Interviewer: What is the target, and where does the binder sit?

Designer: It is a bacterial RidA family protein. The binder, a nanobody, covers a site made mostly of loops. Every structure and binding outcome here is computed, and none is measured.

Interviewer: The target sequence is: MTERINISSGSPYEATVGYSRAVKVGSQVFVAGTTAPGVDAEEQAREIFERIGAGLEQAGASLSDVVRTRVFLVDIERDFDAVGAVHGEVFGEIRPACAFIGTAGLVAKDLLLEVEVDAIISE

The starting nanobody is: QVQLVESGGGLVQAGGSLRLSCAVSGRTDDDDSYGWFRQAPGKEREFVATILYVGDFPLYADSVKGRFTISRDTAKNMVFLQMNSLKIEDTALYYCAVITIPILDDPDPAKYVDYWGQGTQVTVSS

Here is the predicted structure of the unmutated complex.
């Protein structure tokens, strides 16, 4: 039987909405959509990937285990170059399957992007 | 200059109700998120409720869920906290807050508050 573990962020919001920081099913790790503070998309992206890394570590994984990234941008025309560069810095050697997607909005207007990742722990 | 002025606090018996109000000035955008936090003597400030910009969606701490209701009146720049079935442990100084960038995966929502009010005291007696 494949074990399922829900990993909590400790956020008081989790109970109202019914979400986990990450879900681990066997060797697969699904990290929740992640946002972060920052004055622009580059700054938000850098902090997002740090937070995603921490979420992966809680599940016993690392960024090197990431096989899929999905990057949702509120203004993809304005922000793709900056966020794409940050993604390249983080994942240039790892090269996950990747999507950059324009979206109409996130839970607050000043949030410029949200990122979710899937990872598979080797062995 | 952003200002948050809370009102509606006071002394109430356990099981009673209070409605807190927060007048917001110095911000003309209707796309902010707002929250209520509280601090009891000798304790850290804790999250009570948030009303998100998107859809006026409310989020509550487990300790108040089902008893408290956050709402807002965008036309009047007002935020409210209706507190029902009050308990002695609800005694605290209650703060209104502006949250420009709510981070939903951090255990400490207070880190992301941009502006705080001065607070209004709620005292629940037996």
């Amino acid at each position: 039987m494949t074990e399922r573990i829900n990993i909590s962020s400790g956020s008081p919001y989790e109970a109202t909405v019914g979400y986990s920081r990450a879900v681990k099913v066997g060797s697969q790790v699904f990290v929740a959509g992640t946002t972060a503070p920052g004055v622009d998309a580059e700054e938000q992206a850098r902090e997002i990937f740090e937070r995603i890394g921490a979420g992966l570590e809680q599940a016993g994984a690392s960024l090197s285990d990431v096989v899929r990234t999905r990057v949702f941008l509120v203004d993809i025309e304005r922000d793709f170059d900056a966020v794409g560069a940050v993604h390249g810095e983080v994942f240039g050697e790892i090269r996950p399957a990747c999507a950059f997607i324009g979206t109409a909005g996130l839970v607050a207007k000043d949030l410029l992007l949200e990122v979710e990742v899937d990872a598979i722990i080797s062995e | 200059q952003v200002q948050l002025v809370e009102s509606g606090g006071g002394l109430v018996q356990a099981g009673g109700s209070l409605r807190l109000s927060c007048a917001v000035s110095g911000r003309t955008d209707d796309d902010d998120s707002y929250g209520w936090f509280r601090q009891a003597p000798g304790k850290e400030r804790e999250f009570v409720a948030t009303i998100l910009y998107v859809g006026d969606f409310p989020l509550y701490a487990d300790s108040v869920k089902g008893r408290f209701t956050i709402s807002r009146d965008t036309a009047k720049n007002m935020v409210f906290l209706q507190m029902n079935s009050l308990k002695i442990e609800d005694t605290a100084l209650y703060y209104c807050a502006v949250i420009t960038i709510p981070i939903l995966d951090d255990p400490d929502p207070a880190k992301y508050v941009d502006y705080w009010g001065q607070g209004t005291q709620v005292t629940v007696s037996s």

How do they meet?

Designer: The binder's CDR3 loop reaches from target Ser11 and Tyr19 to Pro37, Arg51 and Asp110, while CDR2 and the framework help enclose target Tyr13. Each mutant is compared with the baseline, the best design so far.

Interviewer: Take L59M+I103V+Y112R. Binder Leu59 touches target Tyr13 and Thr16, Ile103 touches target Ala36 and Pro37, and Tyr112 hydrogen-bonds to target Arg51. Is the prediction a gain, a loss or neutral?

Designer: A loss. The mutant has no reliably modelled pose, so contacts cannot explain the result or single out a substitution.

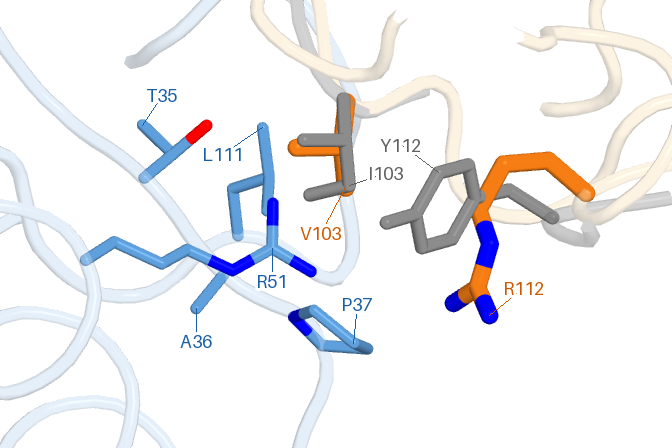
I103V and Y112R, with old side chains gray, new ones orange, and target residues including Ala36, Pro37 and Arg51 blue. These views use one predicted model apiece and draw its polar contacts as dashes; only those that persist from model to model count as bonds in the text.

Interviewer: L59F alone replaces that CDR2 leucine beside target Tyr13 and Thr16. Is predicted affinity enhanced?

Designer: Yes, and this becomes the baseline. Phe59 keeps both contacts and adds target Val17. Binder Phe57 now touches target Thr16, although binder Tyr60 loses its backbone hydrogen bond there. The larger ring probably covers this nonpolar patch more fully.

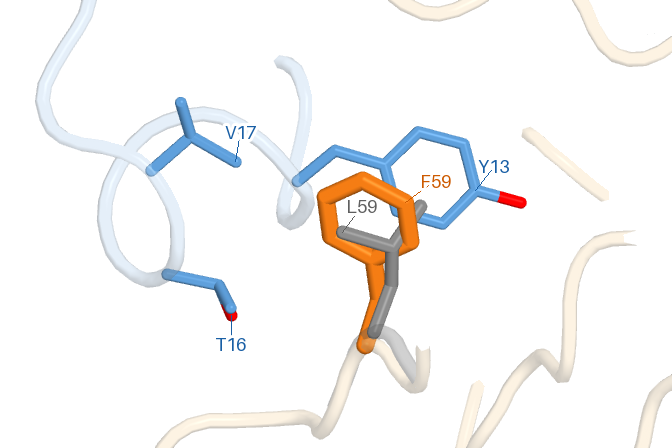
L59F beside target Tyr13, Thr16 and Val17.

Interviewer: Consider T50F+I103T+D105S. Binder Thr50 hydrogen-bonds to target Tyr13, Ile103 rests on target Ala36 and Pro37, and Asp105 forms salt bridges with target Arg21 and Arg51. Is modelled binding worse?

Designer: Yes, far worse, with no dependable pose. Crowding around target Tyr13 is conceivable, but any of the substitutions could be responsible.

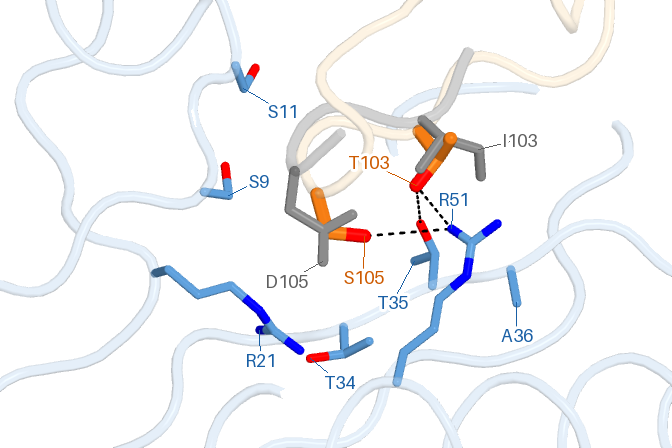
D105S and I103T near target Arg21, Ala36 and Arg51.

Interviewer: In L104F+D105L, the binder's old Leu104 touches target Tyr13 and makes backbone hydrogen bonds to target Ser11 and Tyr19, while Asp105 pairs with those two arginines. Gain, loss or neutral?

Designer: A predicted gain, and both substitutions carry forward. Phe104 keeps the leucine's interactions and adds packing against target Tyr19 and Val107. Leu105 gives up the salt bridges but nestles among target Ser9, Tyr19, Arg21, Ala32 and Thr34. Burying that surface may outweigh the charge pairs, which carry a cost in shedding water, though neither substitution is isolated.

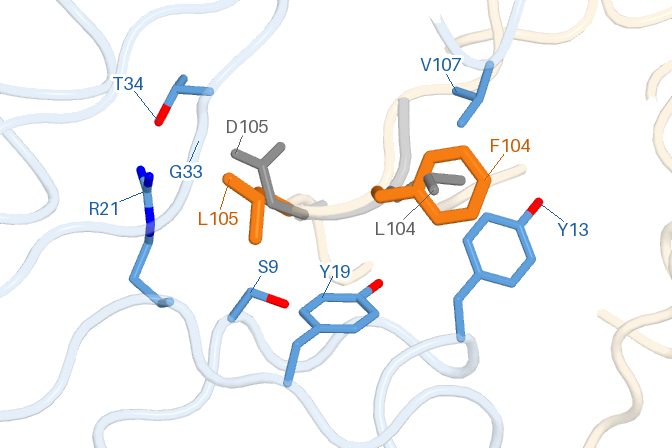
D105L and L104F among target Ser9, Tyr13, Tyr19, Arg21, Thr34 and Val107.

Interviewer: Y112H replaces the binder tyrosine that touches target Pro37 and hydrogen-bonds to target Arg51. Does computed affinity rise?

Designer: No, it falls. His112 makes no lasting target contact, and a salt bridge gained between binder Asp106 and target Arg51 does not compensate. Histidine is probably too short to reach the tyrosine's partners.

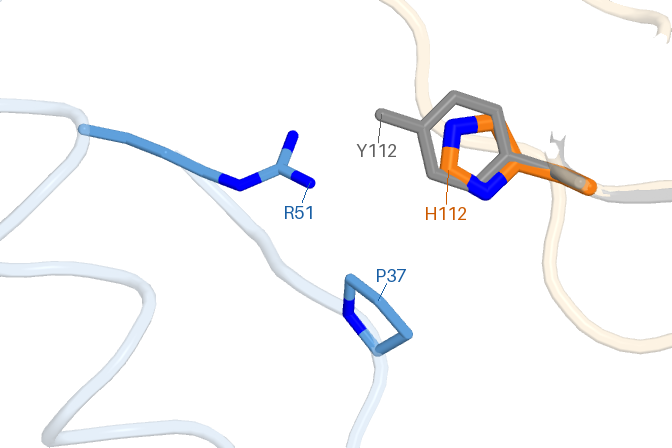
Y112H beside target Pro37 and Arg51.

Interviewer: Now S33N+T100K+I101Y. Binder Ser33 has no stable contact, Thr100 touches target Asp110, and Ile101 touches target Asp110 and Leu111. Is this mutant expected to bind worse?

Designer: No, better, and all three join the baseline. Lys100 forms a salt bridge with target Asp110. Tyr101 keeps the old contacts, adds target Pro37 and hydrogen-bonds to the backbone of target Gly38. Asn33 only grazes target Val107 and Ala108. The new charge pair and hydrogen bond are plausible contributors, but the credit cannot be divided.

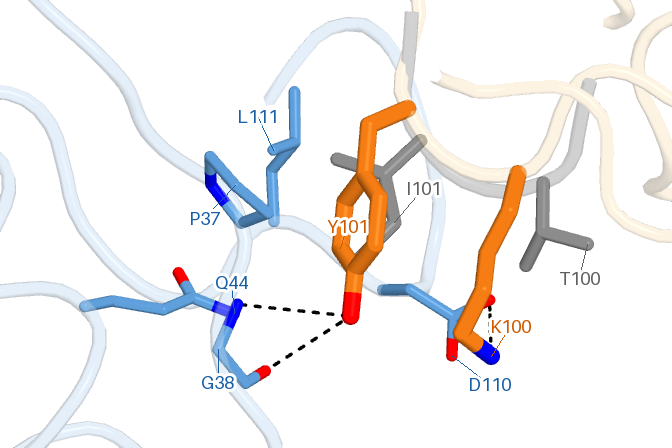
I101Y and T100K near target Pro37, Gly38, Asp110 and Leu111.

Interviewer: K100T+F104L restores two starting residues. Binder Lys100 pairs with target Asp110, and Phe104 lies against target Tyr13 and Tyr19. How would you label the prediction?

Designer: A loss. Thr100 still touches target Asp110, without the salt bridge, and Leu104 keeps the ring's partners. The missing charge, the smaller side chain at 104, or both could account for it.

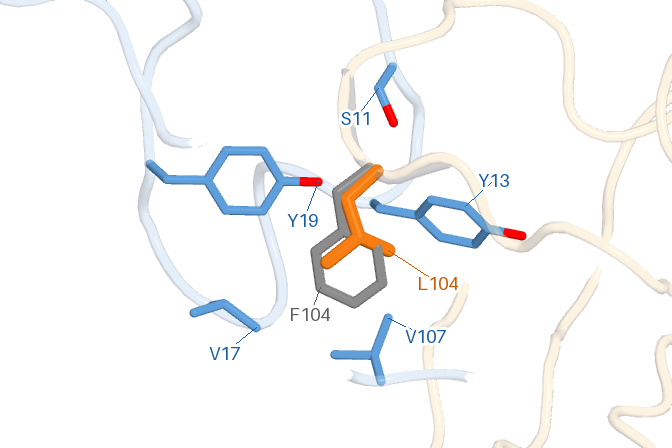
F104L near target Ser11, Tyr13 and Tyr19.

Interviewer: In F59Y+I103L+Y112N, binder Phe59 starts on target Tyr13, Thr16 and Val17, Ile103 on target Thr35 and Ala36, and Tyr112 on target Pro37 and Arg51. Is modelled affinity enhanced?

Designer: No, greatly diminished. Tyr59 and Leu103 retain their predecessors' partners, but Asn112 disengages. Target Tyr13 also loses its packing with binder Phe47 and Pro109 and its hydrogen bond with binder Thr50. Weakening two regions together may explain the size of the drop.

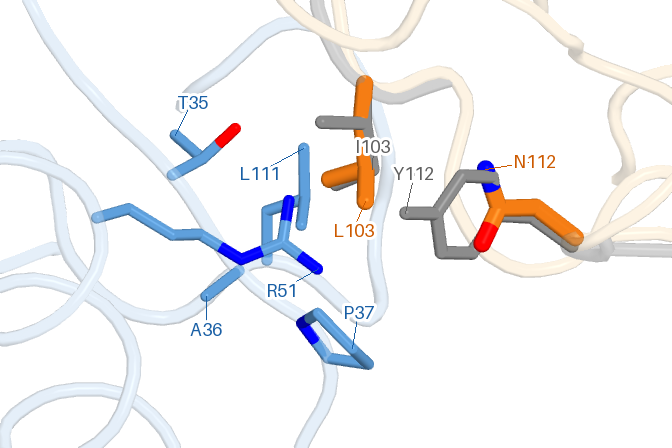
I103L and Y112N near target Thr35, Ala36, Pro37 and Arg51.

Interviewer: Take F59L+Y101L+L105D. Binder Phe59 covers the target's Tyr13 patch, Tyr101 bonds to target Gly38, and Leu105 sits by target Tyr19 and Arg21. Is predicted binding worse?

Designer: Yes. Leu59 loses target Val17, and Leu101 lacks the hydrogen bond. Asp105 regains salt bridges to target Arg21 and Arg51 but sheds most of the leucine's packing, while binder Phe104 loses its backbone bond to target Ser11. The restored charge pairs apparently cannot offset these losses.

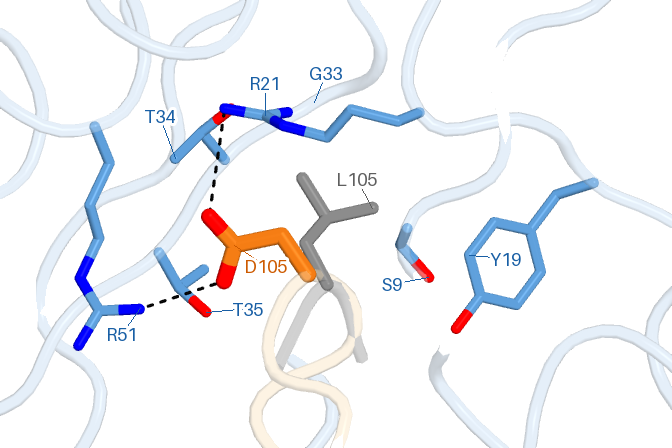
L105D among target Ser9, Tyr19, Arg21, Thr34 and Arg51.

Interviewer: D32S replaces a CDR1 aspartate that forms a salt bridge with target Lys109. Gain, loss or neutral?

Designer: Neutral in the prediction, so the baseline keeps Asp32. Ser32 has no persistent target contact, suggesting that this bridge adds little.

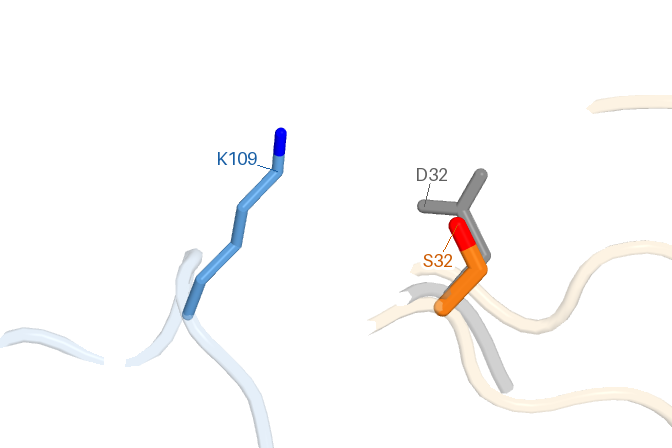
D32S beside target Lys109.

Interviewer: D32T+F104Y changes that same partner of target Lys109, plus the binder ring against target Tyr13 and Tyr19. Does expected affinity improve?

Designer: No, it drops sharply. Thr32 loses the bridge. Tyr104 keeps the backbone bonds and packing and adds target Val107, but binder Pro109 loses target Tyr13. Since serine is tolerated at 32, I suspect the new hydroxyl at 104, which may be costly to bury. The contacts alone do not explain so large a drop.

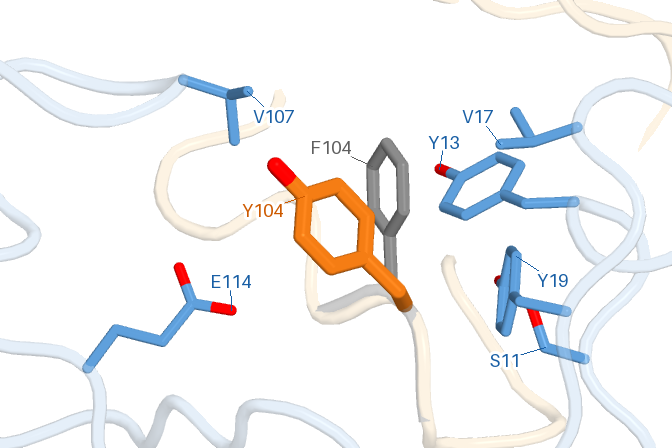
F104Y near target Tyr13, Tyr19, Val107 and Glu114.

Interviewer: F59Y alone adds a hydroxyl to the binder ring on target Tyr13, Thr16 and Val17. Is computed binding worse than the baseline's?

Designer: Yes, it is worse. Tyr59 keeps those neighbours, yet target Tyr13 again loses its packing with binder Phe47 and Pro109 and its hydrogen bond with binder Thr50. This substitution is enough to cause that disturbance, perhaps because accommodating the hydroxyl shifts the surrounding fit.

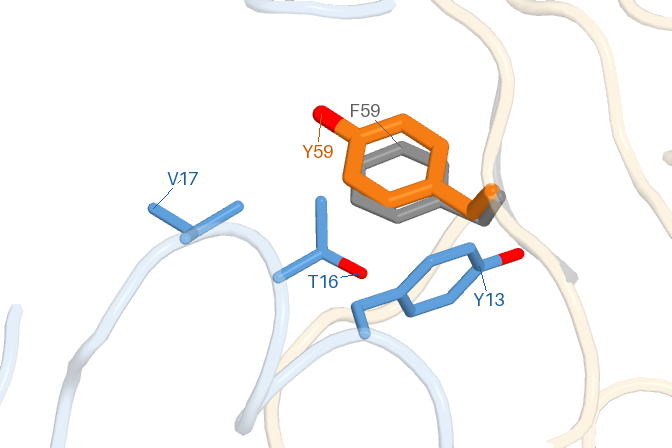
F59Y beside target Tyr13, Thr16 and Val17.

Interviewer: D29E lengthens a CDR1 aspartate that only brushes target Lys109. Which label does the prediction give?

Designer: Neutral, and it is not carried forward. Glu29 gains a salt bridge with target Lys109, but water and side-chain flexibility may cancel the benefit.

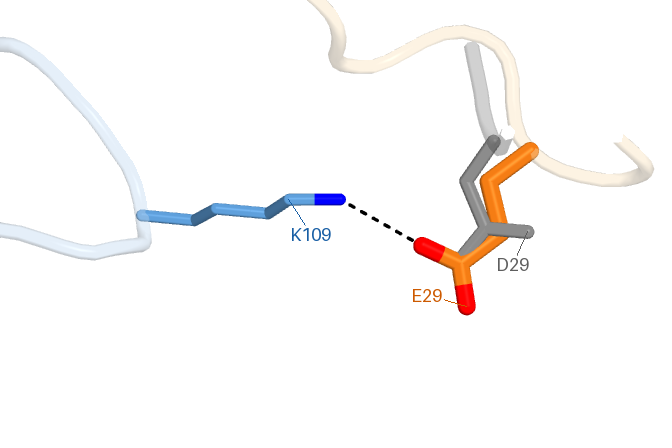
D29E beside target Lys109.

Interviewer: Consider Y101M+F104I+L105Q. Binder Tyr101 bonds to target Gly38, Phe104 meets target Tyr13 and Tyr19, and Leu105 reaches target Ala32 and Thr34, among others. Is predicted affinity enhanced?

Designer: No, diminished. Met101 lacks the hydrogen bond, while Ile104 keeps the same partners. Gln105 bonds to the backbone of target Ser20 but loses target Ala32 and Thr34. Binder Lys100 also parts from target Asp110. The new bond probably cannot repay these combined losses.

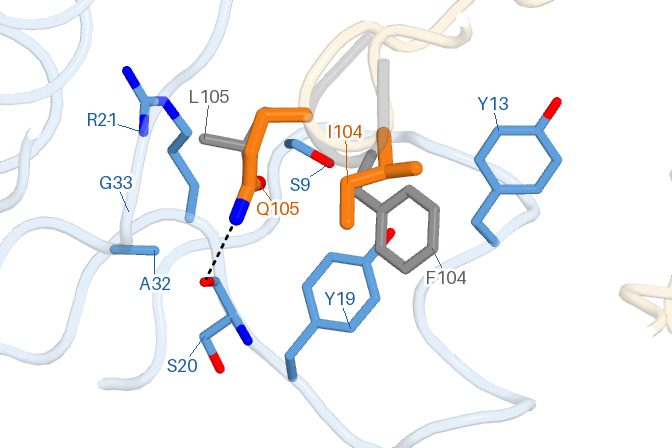
L105Q and F104I near target Tyr13, Tyr19, Ser20, Arg21 and Ala32.

Interviewer: D29Q+F104V replaces binder Asp29, which skims target Lys109, and Phe104, which rests on target Tyr13 and Tyr19. Is modelled binding worse?

Designer: Yes, much worse. Gln29 has no regular target contact, and Val104 keeps the backbone bonds and packing partners, so the contacts explain little. Small, branched valine may fill the space poorly or strain the loop, although the lost charge at 29 could also matter.

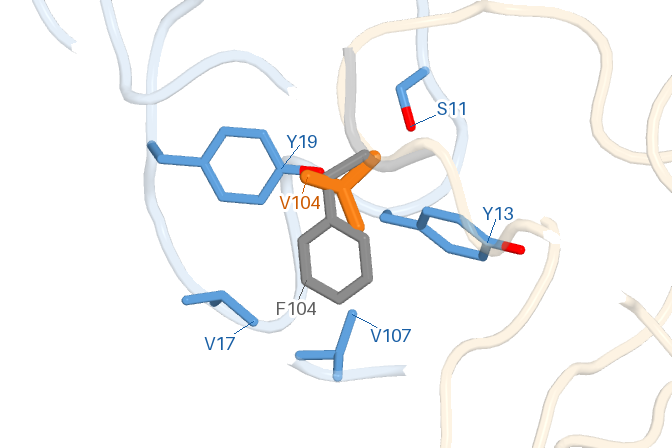
F104V near target Ser11, Tyr13 and Tyr19.

Interviewer: Which design is best overall?

Designer: The one carrying S33N+L59F+T100K+I101Y+L104F+D105L, which is predicted to bind far better than the start, with a confidently modelled interface. Its sequence is: QVQLVESGGGLVQAGGSLRLSCAVSGRTDDDDNYGWFRQAPGKEREFVATILYVGDFPFYADSVKGRFTISRDTAKNMVFLQMNSLKIEDTALYYCAVIKYPIFLDPDPAKYVDYWGQGTQVTVSS

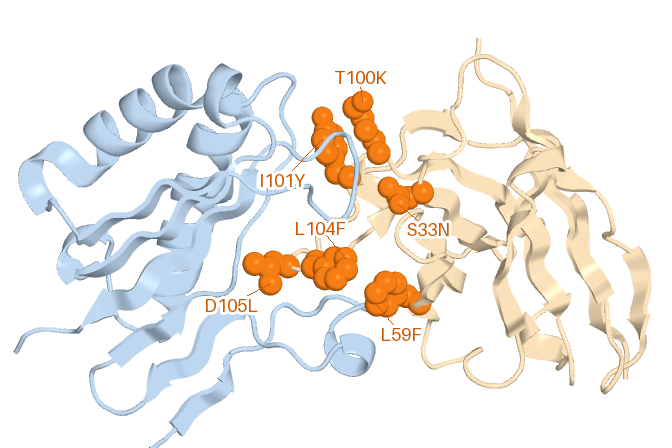
The final complex, with the target pale blue, the binder pale orange, and side chains that differ from the start as orange spheres.

Interviewer: What does this target want from a binder?

Designer: The predictions favor close packing around target Tyr13, supplied by binder Phe47, Thr50, Phe59, Phe104 and Pro109. Single substitutions give the clearest preferences: phenylalanine over leucine or tyrosine at binder position 59, and tyrosine over histidine at 112, where it reaches target Pro37 and Arg51.

The other CDR3 preferences rest on combined substitutions. They point to lysine at 100 opposite target Asp110, tyrosine at 101 to reach the backbone of target Gly38, phenylalanine at 104 with backbone bonds to target Ser11 and Tyr19, and nonpolar leucine at 105, even beside target Arg21. Isoleucine is the cautious choice at 103, since it is never changed alone.

The predictions argue against adding a hydroxyl to the binder's ring at 59, and probably at 104, and against smaller side chains at 112, and probably at 104 too. Adding or removing a CDR1 salt bridge to target Lys109 makes little computed difference.